# An antibody Fv against GerPD

The target is the spore germination protein GerPD from Sporosarcina, or possibly one domain of it: MSNTTRPGRNDAPICELLMNLPPLTALTEVVVDGIPFAVTSFININSDTNLAYFLSTVGTTLIVDCDSLSQVSF

The starting binder is an antibody Fv: VH: DVQLVESGGGLVQPGGSLRLSCTVSGISISNNDMTWVRQAPGKGLEYIGYIGVFGFTKYADSVKGRFTISKDTSKNTVYLQMNSLRAEDTAVYYCARISSFLPTPDLWGQGTLVTVSS VL: DIQMTQSPSTLSASVGDRVTITCQSSQNIEYKYLVSWYQQKPGKAPKLLIYWASNLQSGVPSRFSGSGSGTEFTLTISSLQPDDFATYYCAGAVPYSPTTFGQGTKLEIK

Every structure and outcome described here comes from computation, with no binding measurements behind it. Numbering runs sequentially along each chain rather than following an antibody scheme. Binder residues are marked VH or VL, and unmarked residues belong to the target.

The site consists mainly of β-strands, with a loop at Thr57 and Val58. In the starting model, VL covers Glu29 and the stretch from Ile35 to Thr40 and reaches that loop. VH meets Ile43, Tyr53, Leu55 and the strand from Thr60 to Ile63. Each round mutates the baseline, meaning the best design so far, and is judged against it.

## The strand from Thr60 to Ile63

Round 1 introduces VH D33N/F54L, and the modelled interface deteriorates. In the baseline, VH Asp33 of CDR-H1 rests on Thr60 and Thr61 and hydrogen-bonds to Thr61, including its backbone, while VH Phe54 of CDR-H2 lies against Ile43 and Tyr53. The variant has no reliable placement on the target. Asparagine removes a charge and leucine removes an aromatic face, and either loss could be responsible.

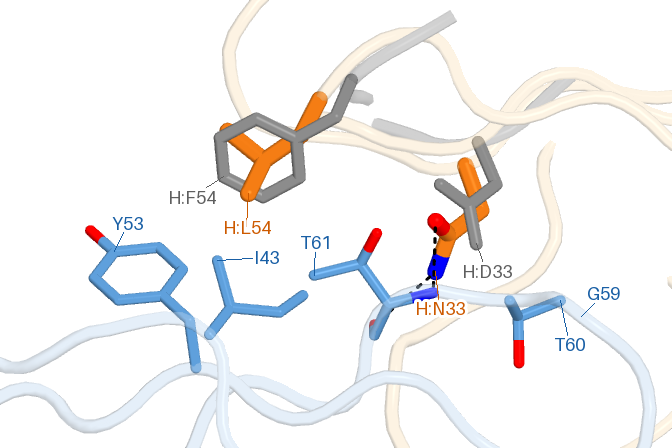
VH D33N/F54L near Ile43, Tyr53, Thr60 and Thr61, with old side chains in gray, new ones in orange and target residues in blue. Only one of the repeated predictions is pictured each time, with dashes for its possible hydrogen bonds; the text goes by what most predictions agree on, which may be fewer bonds.

In round 2, VH S100T/VL Y33L is expected to reduce affinity. VH Ser100 of CDR-H3 sits against Ile63 and pairs with it backbone to backbone. VL Tyr33 of CDR-L1 contacts Phe37 and hydrogen-bonds to the Ala38 backbone. With both replaced, the binding mode becomes uncertain. Threonine's extra methyl may crowd the paired backbones, and leucine lacks tyrosine's hydroxyl, but the effects cannot be separated here.

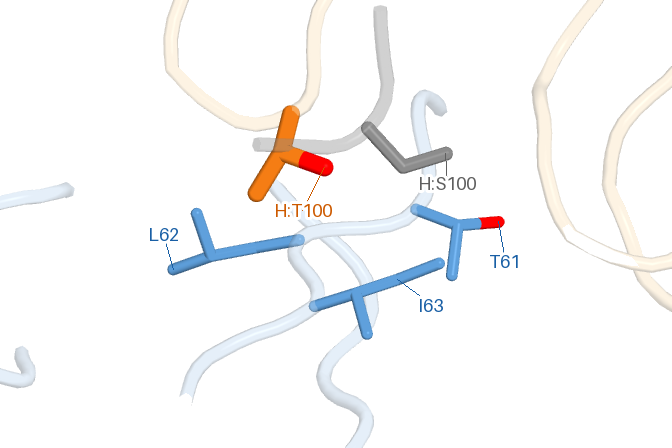
VH S100T beside Thr61, Leu62 and Ile63.

## The rim of the site and CDR-L3

Round 3 tests VH G55D, which leaves the modelled interface about as good as before. Neither glycine nor aspartate keeps a steady contact with the target from this CDR-H2 position, so the added charge presumably has nothing to engage. The baseline stays.

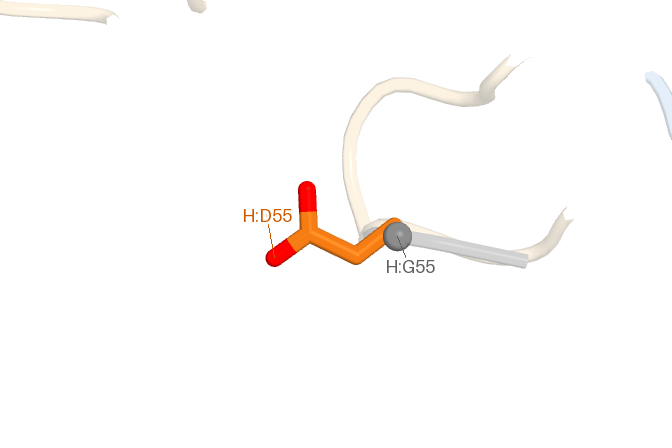
VH G55D, with no target residue close enough to be drawn.

With VL Y96W in round 4, predicted affinity is essentially unchanged. In CDR-L3, tryptophan lies on Thr40 and Thr57 as tyrosine does and preserves the backbone pairing with Thr57. That bond needs no particular side chain, and either ring seems to cover the threonines adequately. VL Tyr96 is retained.

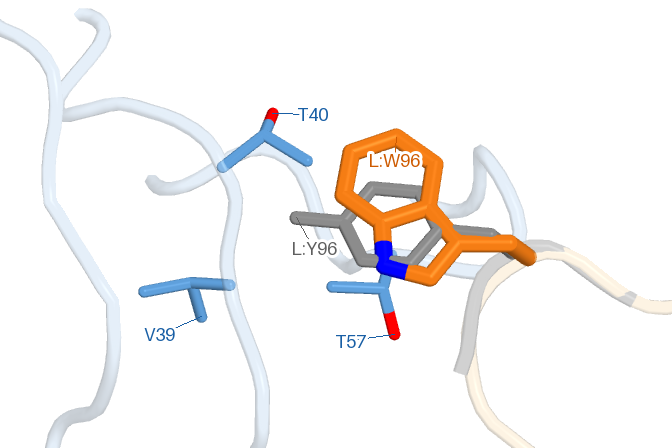
VL Y96W next to Val39, Thr40 and Thr57.

VH F101I, in round 5, makes no appreciable difference to the modelled interface. Both side chains merely graze Ile63 from CDR-H3, so exchanging one hydrophobic shape for another probably matters little in this setting. The mutation is not kept.

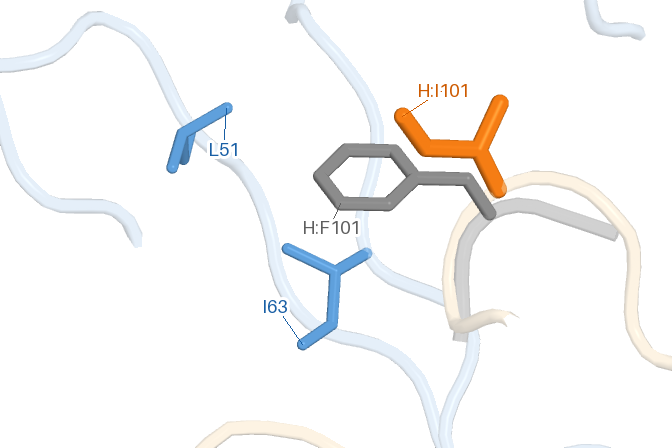
VH F101I with Leu51 and Ile63.

Round 6 brings VL P95V/S97N, and the modelled interface improves. In CDR-L3, VL Pro95 contacts Ala38 and Thr57, whereas the valine initially contacts only Thr57. VL residue 97 just brushes Val58 as either serine or asparagine. Elsewhere, VH Phe101 settles against Phe37 and Leu62, and VL Leu34 leaves Val58.

Replacing proline frees the backbone and restores an amide hydrogen, which may let the loops seat differently. Neither mutation can take the credit alone, and both enter the baseline.

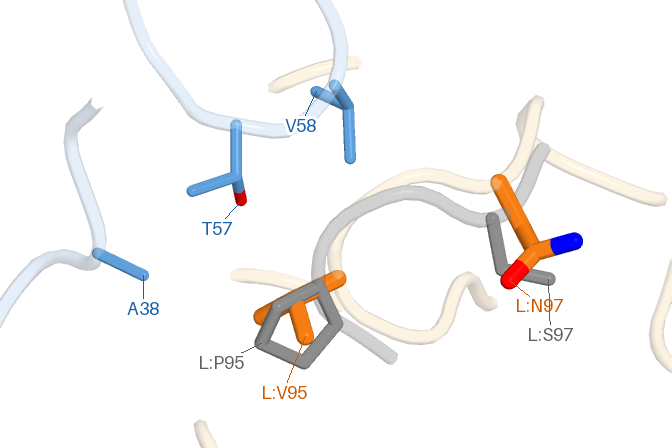
VL P95V/S97N beside Ala38, Thr57 and Val58.

## The surface around Phe37

In round 7, VH P103L is expected to enhance affinity greatly. The proline in CDR-H3 makes only glancing contact with Val58 and Thr60, but leucine reaches Phe37 and Leu62. Its longer, branched hydrocarbon is well suited to covering these nonpolar side chains, and their burial is a likely source of the gain.

The neighbouring contacts shift too. VH Tyr50 gains a hydrogen bond to the Val58 backbone, and VH Ser100 bonds to the Thr61 backbone as well as pairing with Ile63. VH Asp33 and VH Val53 stop packing against Thr61, and the aspartate keeps only its bond to that residue's backbone. VH Leu103 is carried forward.

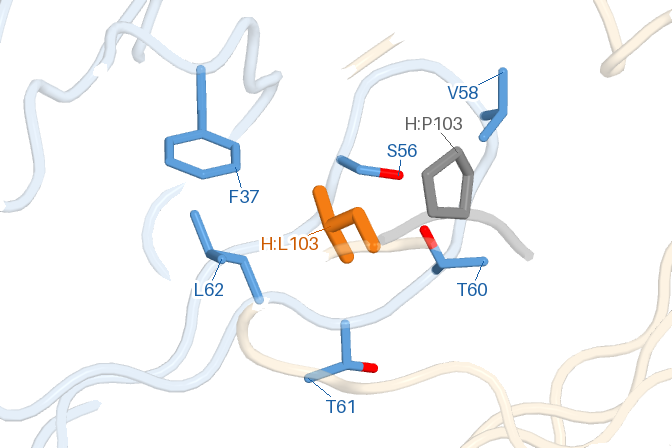
VH P103L among Phe37, Val58, Thr60 and Leu62.

Round 8 applies VL Y33L by itself, and the modelled interface deteriorates sharply. Leucine still touches Phe37 but cannot make tyrosine's hydrogen bond to the Ala38 backbone. The disturbance spreads to the other chain: VH Tyr50 loses Val58 and Thr60, and VH Ser100 loses its bond to Thr61, although VH Asp33 and VH Val53 recover earlier contacts with Thr61. Hydrophobic contact alone appears insufficient here, and the tyrosine may help align the whole Fv.

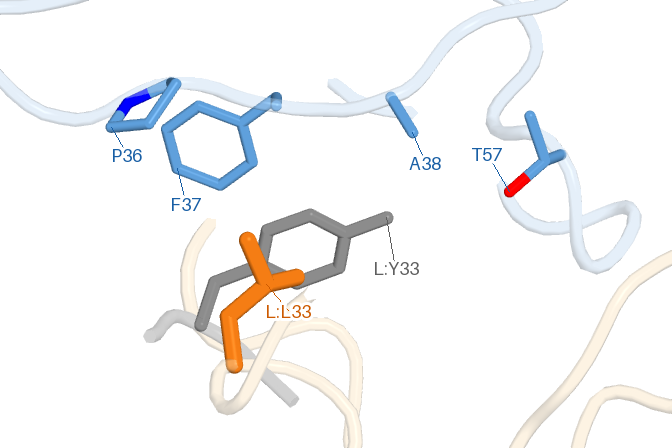
VL Y33L facing Pro36, Phe37 and Ala38.

## Thr60, Thr61 and their neighbours

A large drop in predicted affinity follows VH D33H in round 9. The baseline aspartate contacts Thr60 and hydrogen-bonds to the Thr61 backbone, while the histidine variant yields no dependable complex. A compact carboxylate is a good acceptor for a backbone amide, and the bulkier, mostly neutral imidazole probably cannot reproduce that fit.

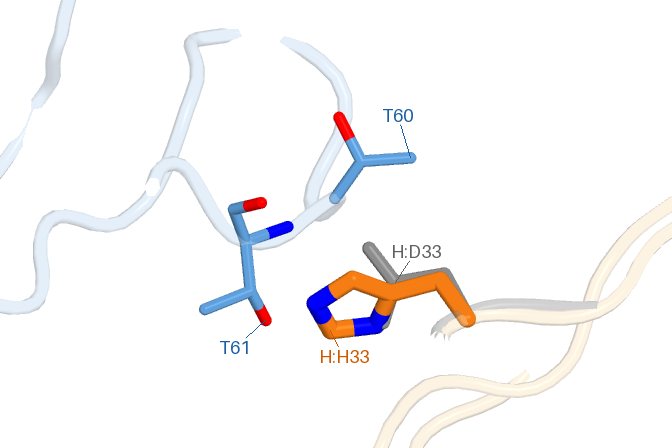
VH D33H near Thr60 and Thr61, with the variant laid onto the earlier design's pose.

Round 10 makes VH L102S, with little effect on the modelled interface. The leucine has no persistent target contact, and serine only skims Phe37. Although adjacent to VH Leu103, this CDR-H3 position seems to contribute little directly. The baseline is unchanged.

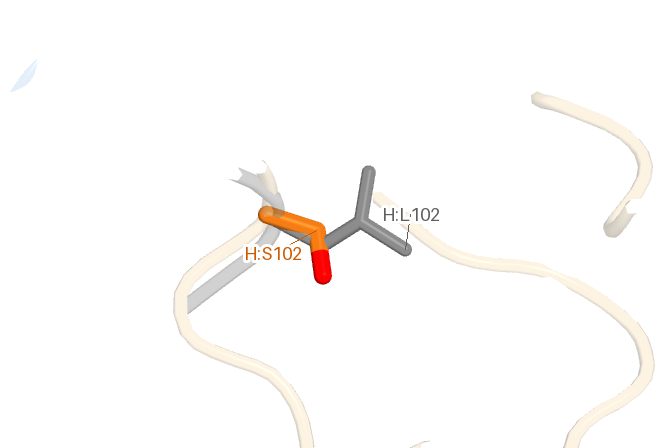
VH L102S, with no target residue within drawing range.

For VH Y50T/L103N in round 11, the modelled interface deteriorates severely. Threonine in CDR-H2 loses the tyrosine's contact with Thr60 and its bond to the Val58 backbone. Asparagine forms a hydrogen bond to Thr60 but gives up leucine's packing on Phe37 and Leu62. VH Ser100 also loses its bond to Thr61, and VL Val95 loses a contact it has by now made with Ala38.

VH Asp33 and VH Val53 again pick up interactions with Thr61. The added polar contacts apparently cannot repay the losses, though the share due to each mutation is unknown.

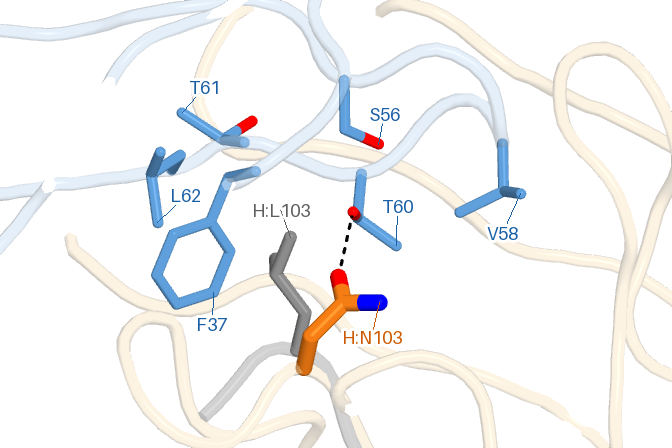
VH L103N among Phe37, Val58, Thr60 and Leu62.

Round 12 combines VH D33V/S100T, which is expected to reduce affinity substantially. Both original residues hydrogen-bond to the Thr61 backbone, and VH Ser100 also pairs with Ile63. Valine has no polar side-chain atoms, and threonine adds a branch close to the target strand. Either could explain why no convincing binding mode emerges.

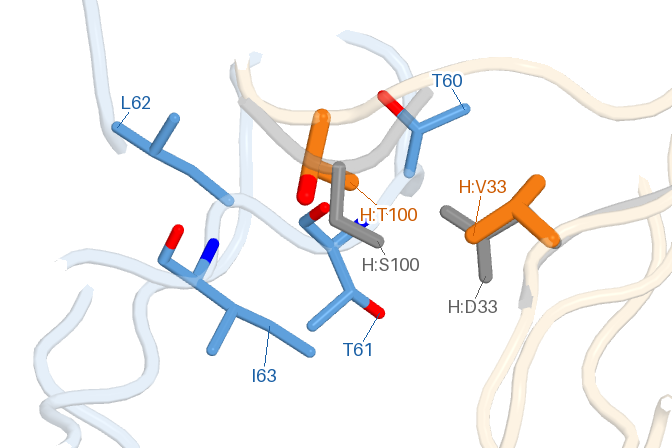
VH D33V/S100T along Thr60 to Ile63, with the variant laid onto the earlier design's pose.

With VH D33T/VL V95S in round 13, the modelled interface deteriorates markedly. VH Thr33 retains contact with Thr60 but loses the bond to the Thr61 backbone. VL Ser95 stays against Thr57 and hydrogen-bonds to it, but no longer covers Ala38. VH Phe54 gains Tyr53, and VH Ile98 takes over from VH Tyr50 against Thr60. The result fits a preference for aspartate at VH 33, although the smaller, polar VL side chain may also contribute.

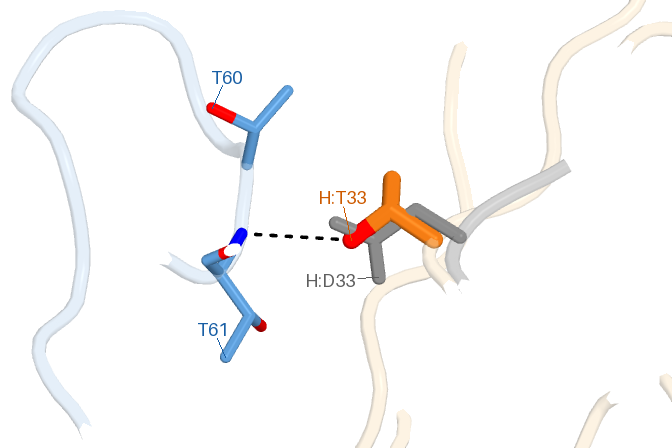
VH D33T beside Thr60 and Thr61.

Round 14 pairs VH S100Y/VL N97W, and predicted affinity falls steeply. The serine lies close along Thr61 and Ile63, whereas the asparagine only grazes Val58. With large rings at both positions, the Fv cannot be placed with confidence. Crowding at VH 100 is plausible, but the tryptophan cannot be ruled out as a cause.

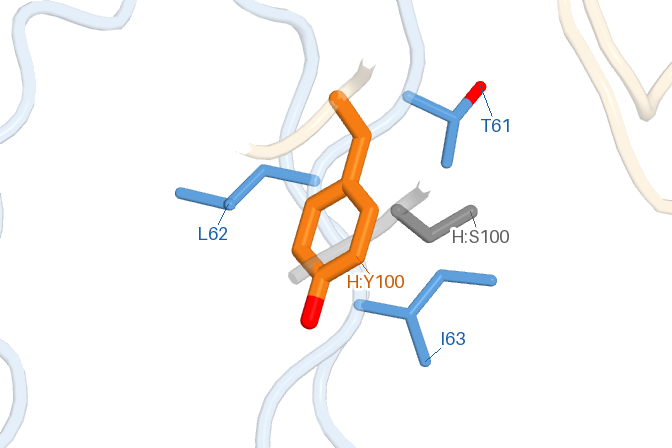
VH S100Y against Thr61, Leu62 and Ile63.

VH S100D/VL Y33G, in round 15, is expected to reduce affinity greatly. Aspartate puts a charge where serine meets the Thr61 backbone and nonpolar Ile63. Glycine removes the side chain that engages Phe37 and Ala38. The resulting binding mode is unresolved. Since losing VL Tyr33 is already costly in round 8, this says little about the aspartate alone.

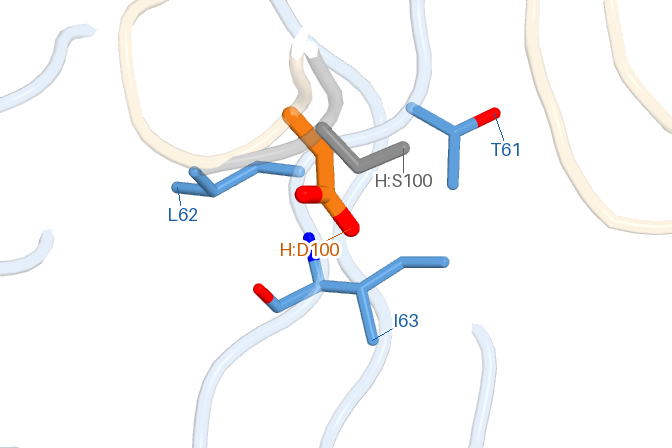
VH S100D near Thr61, Leu62 and Ile63, with the variant laid onto the earlier design's pose.

## The flanks of the binding loops

In round 16, VH L102I/VL N97S is applied, and the modelled interface improves. Neither leucine nor isoleucine at VH 102 holds a steady target contact. VL 97 returns to its original serine and still only brushes Val58. The contacts do not explain the gain, and both mutations join the baseline.

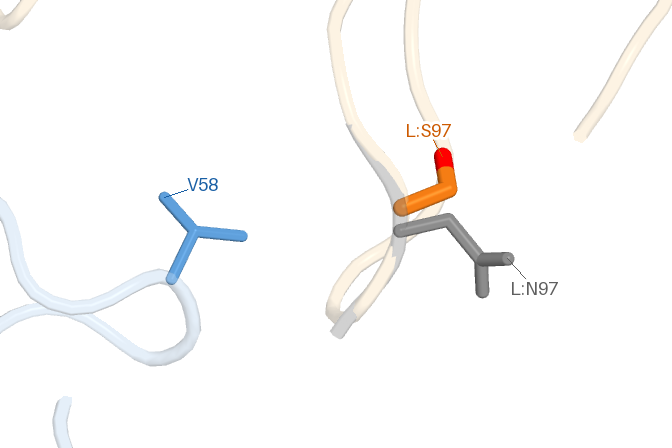
VL N97S next to Val58.

Round 17 introduces VH F56D/F101L, which is expected to reduce affinity. VH Phe56 of CDR-H2 covers Leu55 and Gly59, but aspartate just touches Gly59. VH Phe101 now rests on Ile63, whereas leucine makes only faint contact with Leu62 and Ile63. Both mutations shrink the nonpolar contact surface. The neutral result at VH 101 in round 5 points tentatively to VH 56, though that comparison uses an earlier baseline. The pair is not kept.

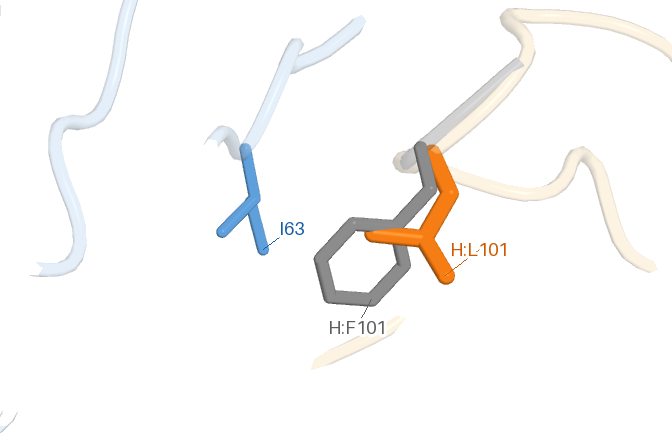
VH F101L beside Ile63.

## The assembled interface

The best design overall comes from round 16 and differs from the start by VH L102I/P103L and VL P95V. Its interface is modelled with confidence, and its predicted affinity is much higher than that of the starting Fv.

Its sequence is: VH: DVQLVESGGGLVQPGGSLRLSCTVSGISISNNDMTWVRQAPGKGLEYIGYIGVFGFTKYADSVKGRFTISKDTSKNTVYLQMNSLRAEDTAVYYCARISSFILTPDLWGQGTLVTVSS VL: DIQMTQSPSTLSASVGDRVTITCQSSQNIEYKYLVSWYQQKPGKAPKLLIYWASNLQSGVPSRFSGSGSGTEFTLTISSLQPDDFATYYCAGAVVYSPTTFGQGTKLEIK

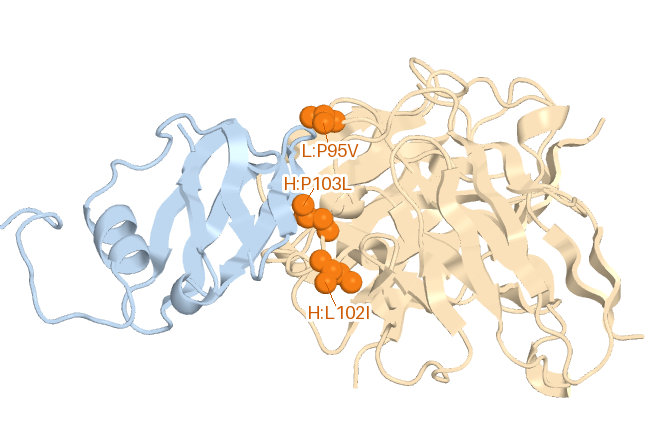
The final complex, with the target in pale blue, the binder in pale orange and side chains that differ from the start as orange spheres.

## What GerPD wants from a binder

The predictions favor nonpolar cover for the target's hydrophobic side chains, combined with hydrogen bonds to its backbone. Single mutations give the clearest support to three positions: an aliphatic leucine at VH 103 over Phe37 and Leu62, a tyrosine at VL 33 that contacts Phe37 and bonds to Ala38, and an aspartate at VH 33 for the Thr61 backbone.

Evidence from paired mutations, which is less certain, favors a small serine at VH 100 along Thr61 and Ile63, a tyrosine at VH 50 reaching the Val58 backbone, a valine at VL 95 against Ala38 and Thr57, and aromatic rings at VH 54 and VH 56 over Ile43 and Leu55. VL Tyr31, spanning Glu29 and Pro36 to Ala38, and VL Trp52, on Ile35 and Phe37, also carry the modelled interface but remain untested. VH 55, VH 101, VH 102 and VL 96 each tolerate at least one substitution.

The predictions argue against replacing VH Asp33 or VL Tyr33 and, more tentatively, against enlarging VH Ser100 or trading the hydrophobic side chains at VH 56 and VH 103 for polar ones.